Sequence changes in a nanobody designed against a DUF1488 domain-containing protein

The target was a DUF1488 domain-containing protein from Alcaligenaceae.

Target sequence: MGTFASATNAQVKDDDIIFSLTIKGEPRKFEISGDALRECFGAEDGTGSALLKAFERGSERIRAAAEEALNAPTDGITPLGTGDFEE

Starting nanobody, numbered sequentially along the chain: EVQLVESGGGVVQPGGSLRLSCAASGFKFSIYNMYWYRQAAGIERELIASIHSRGRTYYVKSVKGRFTISRDNSENTMYLQMNSLRAEDTGLYYCAKRRPVSPDGPLLSPDARNYWGQGTLVTVSS

All structures were predicted, and every effect described was calculated from the modelled interface rather than measured.

The first step, Y58V+L107T, ranked lower than the starting nanobody. In CDR2, Y58 had hydrogen-bonded to target E31 and rested against target I77 and P79, whereas L107 in CDR3 only grazed target A64 and E68. The variant could not be placed reliably. Valine lacks both the ring and the hydroxyl of tyrosine, a plausible cost, although the two changes were not separated.

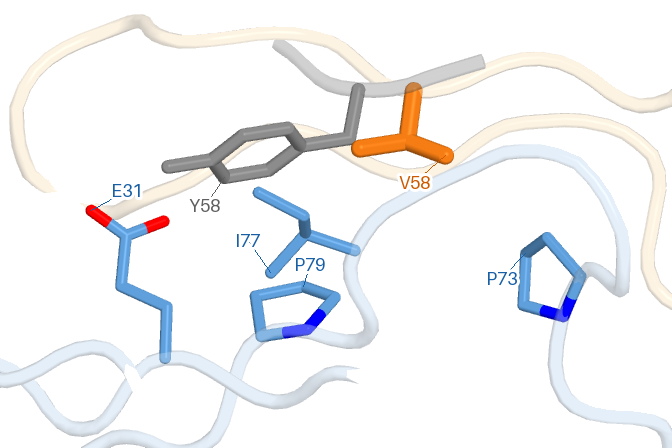
Y58V near target E31, I77 and P79, with the old side chain in gray, the new one in orange and target residues in blue. Each close-up shows one of several predicted models, with close polar atoms joined by dashes; a bond that most other predictions lack is treated as absent in the text.

P100M+L108R, both in CDR3, was computed to be unfavorable. Binder P100 had lain against target F85 and E86, while L108 had marginal contact with target E68. No dependable complex emerged, perhaps because flexible methionine relaxed a loop shape that proline had maintained.

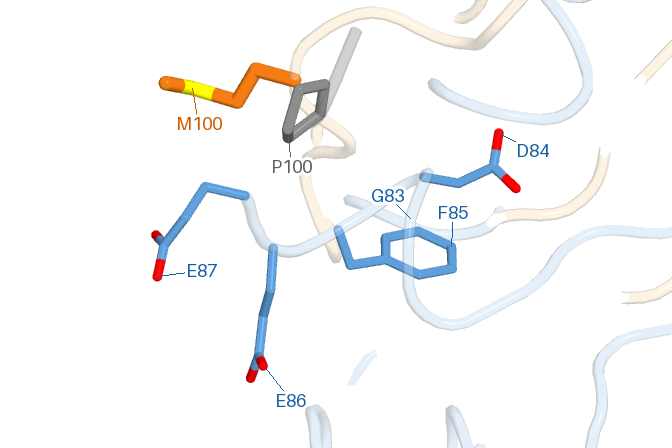
P100M, overlaid on the parent pose, beside target G83 to E87.

S30R+R56K+L107V was strongly favored by the calculation and became the parent sequence. In CDR2, R56 had formed salt bridges with target D16 and E31, and K56 kept the positive charge but bridged only to E31. CDR1 position 30 had no persistent contact before or after, and binder V107 merely brushed target E68. These contacts did not explain the large gain.

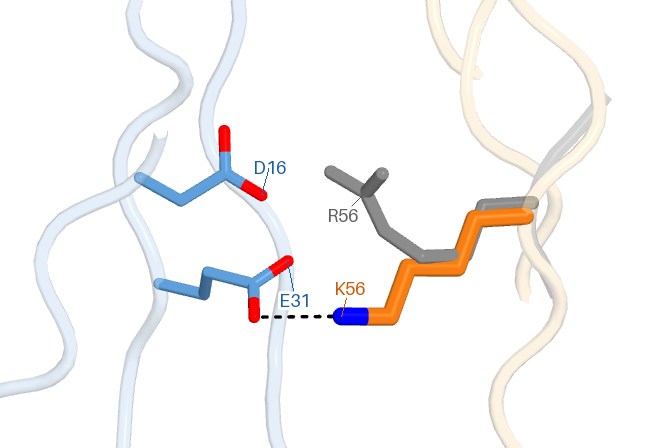
R56K with target D16 and E31.

K56N+S102N was expected to hurt considerably. Neutral asparagine could not reproduce the salt bridge from binder K56 to target E31, and S102 in CDR3 had only skimmed target R61. Loss of charge beside an acidic patch was a reasonable explanation, but the modelled complex was too uncertain to confirm it.

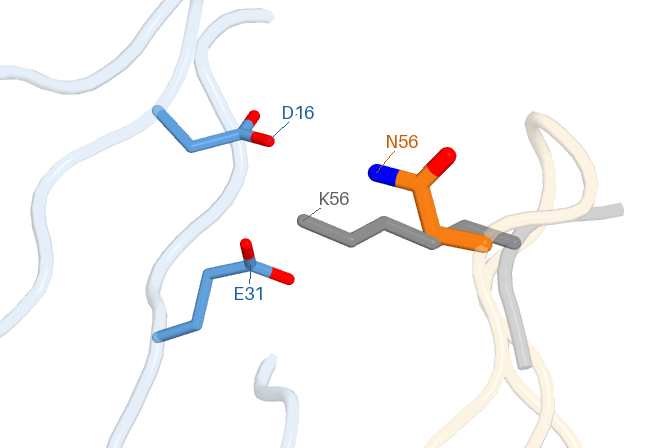
K56N with target D16 and E31.

The CDR2 pair H52L+R54N ranked far lower than the parent sequence. H52 had leaned on target S33, and R54 had formed a salt bridge with D35 in a target helix. The variant had no reliable orientation. Removing the charge and placing a nonpolar leucine near the serine could both have contributed.

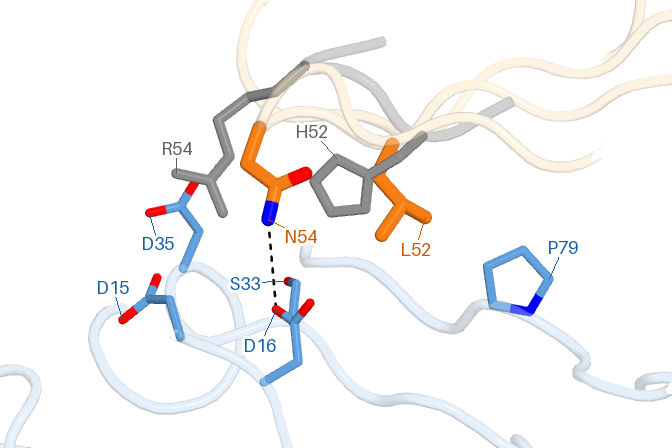
H52L+R54N near target D16, S33, D35 and P79.

The calculation strongly disfavored I31H+Y35A+V107P. Y35 in CDR1 had both covered target P79 and hydrogen-bonded to its backbone, roles that an alanine side chain is ill equipped to fill. Binder I31 and V107 had been at the margins, near target G83 and E68, respectively. New contacts could not be assigned, and the added proline may also have distorted CDR3.

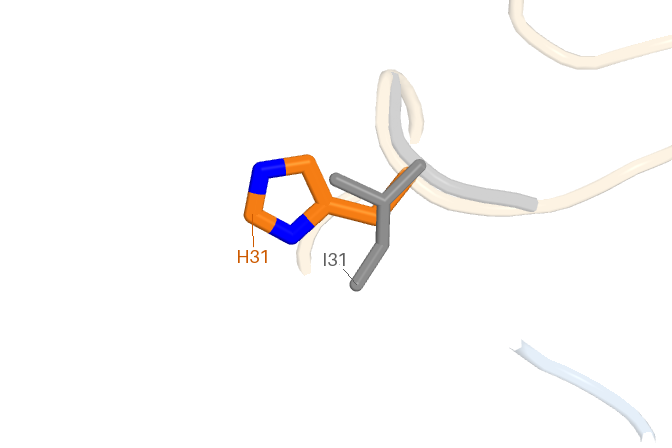
I31H overlaid on the parent pose, with no target residue close enough to be drawn.

S102G+R113L was computed to be highly unfavorable. In CDR3, R113 had lain along target E68 and paired with its charge, whereas S102 had little contact with target R61. Leucine offers nonpolar surface but no charge for a glutamate, and glycine may have loosened the loop. Neither inference could be checked, because the variant's position was uncertain.

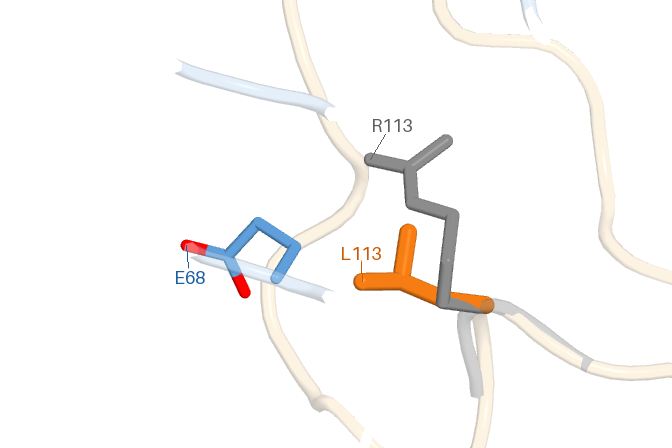
R113L beside target E68.

The next step, Y35R+P103G, ranked much lower. It removed the tyrosine at target P79 and a CDR3 proline that had rested on target R61, and gave no trustworthy complex. Arginine can donate hydrogen bonds, but was probably a poor substitute for an aromatic ring against the target proline.

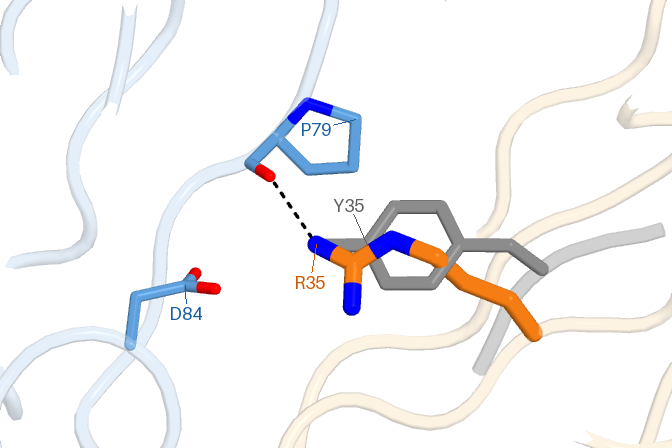
Y35R with target P79 and D84.

L108K+D111E was expected to help and was carried forward. In CDR3, D111 had scarcely reached target L70, whereas E111 packed against it, possibly through its extra methylene group. K108 gave up the faint contact of leucine with target E68, and its charge may have suited an exposed position. Elsewhere, binder L47 gained contact with target T78, and binder P103 lost contact with target R61.

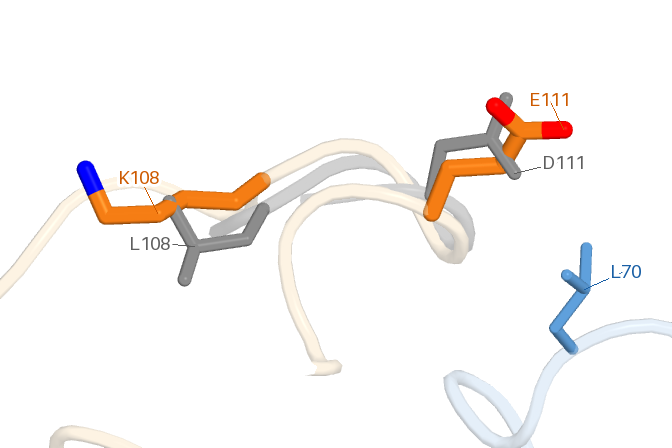
L108K+D111E with target L70.

N33F+H52T ranked far higher and became the new parent sequence. N33 in CDR1 had only grazed target P79, L80 and G81, but F33 settled against all three. Binder position 52 exchanged its packing against target S33 for a light contact with P79, and binder K56 gained a salt bridge with target D16. The phenyl ring may have filled a poorly occupied space, with the smaller threonine making room, although neither change was tested alone.

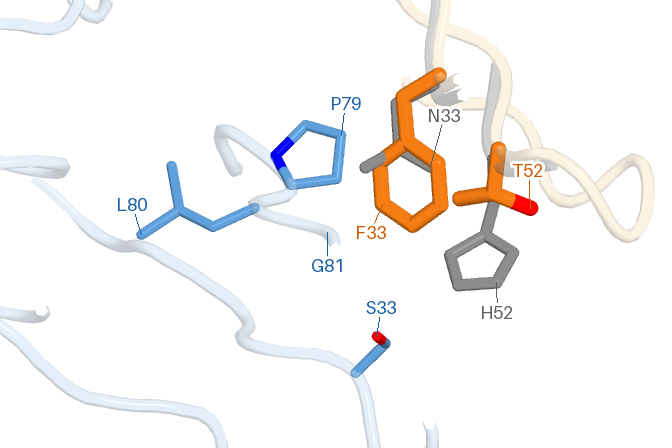
N33F+H52T with target S33, P79, L80 and G81.

Y35R+P100D was strongly disfavored by the calculation. Binder Y35 had still engaged target P79, and binder P100 had spanned target F85, E86 and E87. No reliable placement was found. Besides the loss of the tyrosine, aspartate would have brought negative charge toward two glutamates, suggesting repulsion.

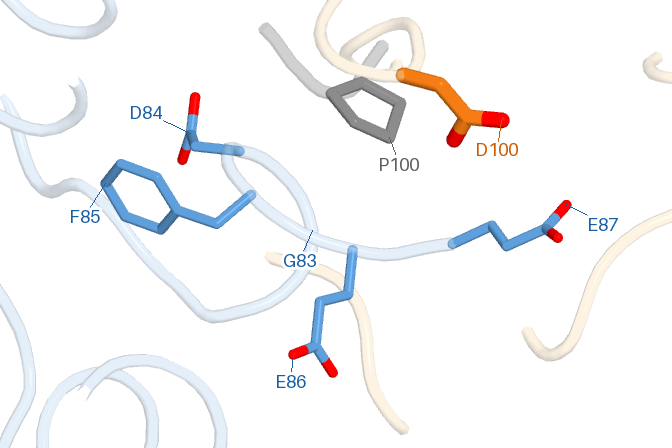
P100D, overlaid on the parent pose, beside target G83 to E87.

Y58G+P100G+E111D was expected to hurt substantially. It stripped away the binder side chains facing target E31, I77 and P79 and target F85 to E87, and shortened the one reaching target L70. The resulting complex was ill defined, consistent with lost packing at several sites and added flexibility from the glycines.

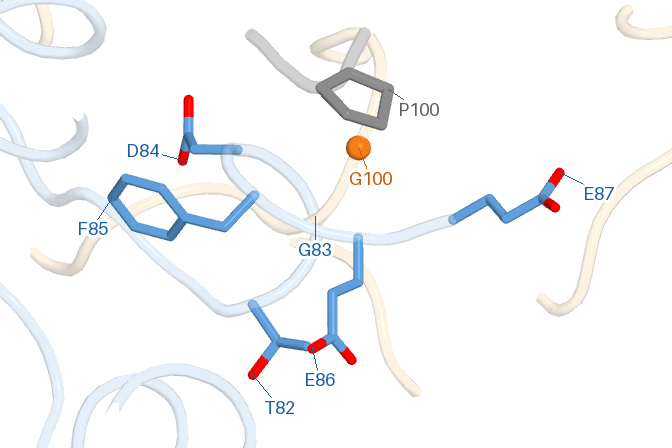
P100G, overlaid on the parent pose, beside target T82 to E87.

R54S+P106A+N114D was computed to be very unfavorable. Binder S54 lost the salt bridge with target D35, although it also removed a like-charge approach to target R38. Binder position 106 remained out of steady contact, and D114 lost a faint contact with target L70. Elsewhere in CDR3, R98 no longer packed against target D84 and R113 lost its salt bridge with target E68, while V101 gained a backbone hydrogen bond to target R61. Weaker charge pairing may therefore have contributed in both loops.

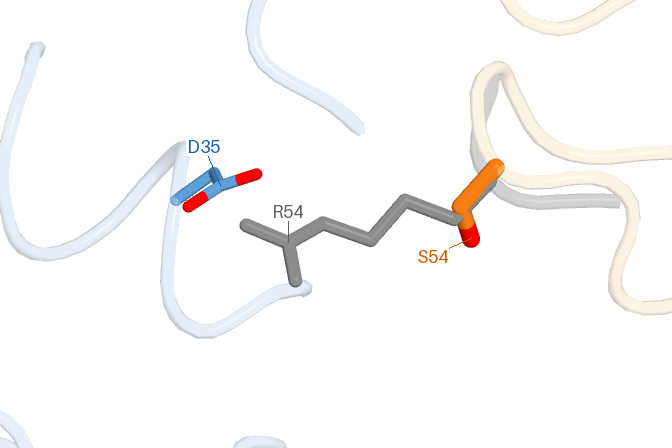
R54S beside target D35.

R99V+P100T+P110W ranked far lower. The two CDR3 prolines had rested against target F85 to E87 and target L70, respectively, while binder R99 had lightly touched target G83 and D84. The variant could not be positioned with confidence. Replacing both prolines may have altered the loop, and tryptophan may have been too bulky beside the target leucine.

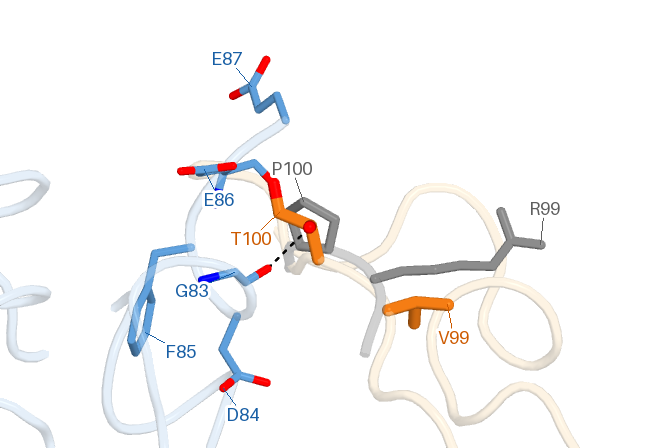
R99V+P100T with target G83 to E87.

The calculation heavily disfavored F33M+Y58H+P100V. Binder F33 and Y58 had both met target P79 and its neighbors, and binder P100 had met the target's C-terminal residues. No new contacts could be trusted. Methionine and valine retain nonpolar character and histidine retains a ring, so general resemblance appeared insufficient for at least one of these positions.

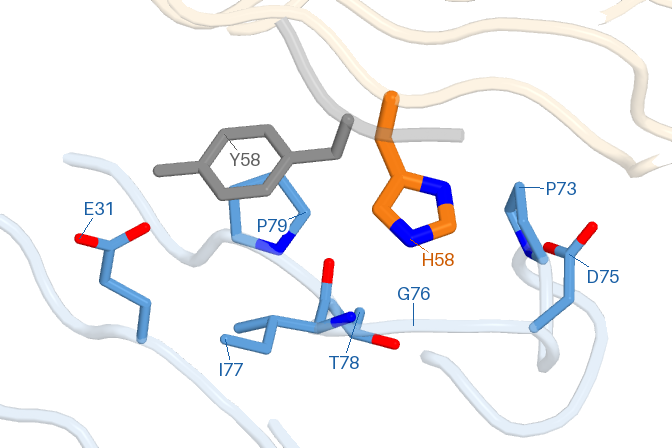
Y58H near target E31, I77 and P79.

Y32N+P110D+N114L was expected to hurt greatly. Y32 in CDR1 had packed against target G83, which the shorter N32 hardly reached. Binder positions 110 and 114 lost contact with target L70, E111 no longer packed against it, and binder L47 lost its packing with target T78. New contacts from binder V101 and P103 to target R61 did not compensate. Aspartate was probably a poor neighbor for the target leucine.

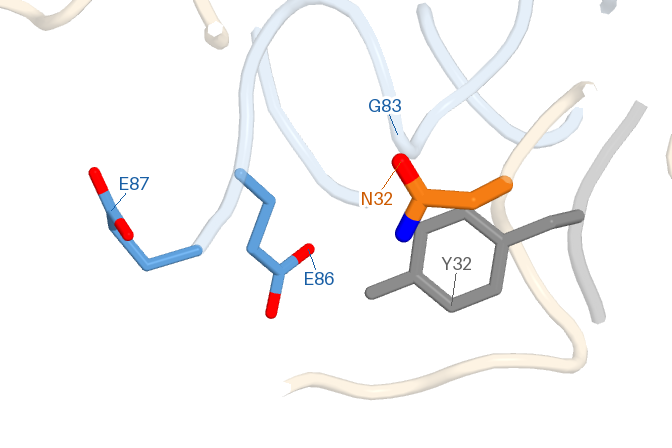
Y32N with target G83, E86 and E87.

Y58F+V101Y ranked much lower than the parent sequence. Phenylalanine kept the ring of binder Y58 but lacked the hydroxyl that bonded to target E31. V101 in CDR3 had fitted against target A64, A65 and F85, with a hydrogen bond between its backbone and that of target D84. Tyrosine may have crowded this site, but the complex was uncertain and either change could have been responsible.

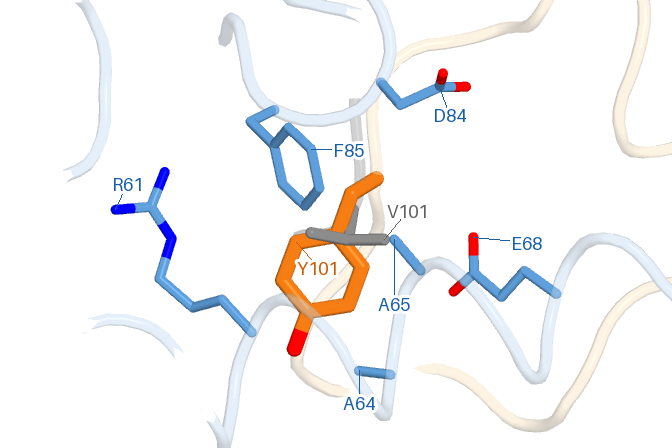
V101Y near target A64, A65, D84 and F85.

The best design combined S30R+R56K+L107V, L108K+D111E and N33F+H52T. It ranked far higher than the starting nanobody, and its interface was predicted with confidence.

Final sequence: EVQLVESGGGVVQPGGSLRLSCAASGFKFRIYFMYWYRQAAGIERELIASITSRGKTYYVKSVKGRFTISRDNSENTMYLQMNSLRAEDTGLYYCAKRRPVSPDGPVKSPEARNYWGQGTLVTVSS

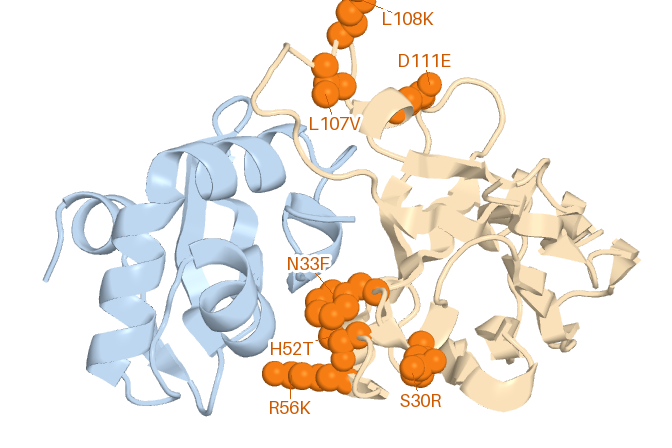
The final complex, with the target in pale blue, the binder in pale orange and side chains differing from the start as orange spheres.

Overall, the predictions favored aromatic binder residues around target P79: F33, introduced with a small T52, and Y35 and Y58, which also supplied hydrogen bonds. Binder Y32 covered nearby target G83. Positive side chains were preferred opposite the acidic sites, with K56 at target D16 and E31, R54 at target D35, and R113 at target E68 and D84. In CDR3, compact P100 and V101 suited the surface around target F85, while P110 and E111 joined framework Y37 and W116 around target L70. Variants were disfavored when they trimmed the aromatic side chains, neutralized those positive charges, replaced P100 or P110, or enlarged V101. Because every step combined changes, these preferences were inferred for individual positions rather than isolated.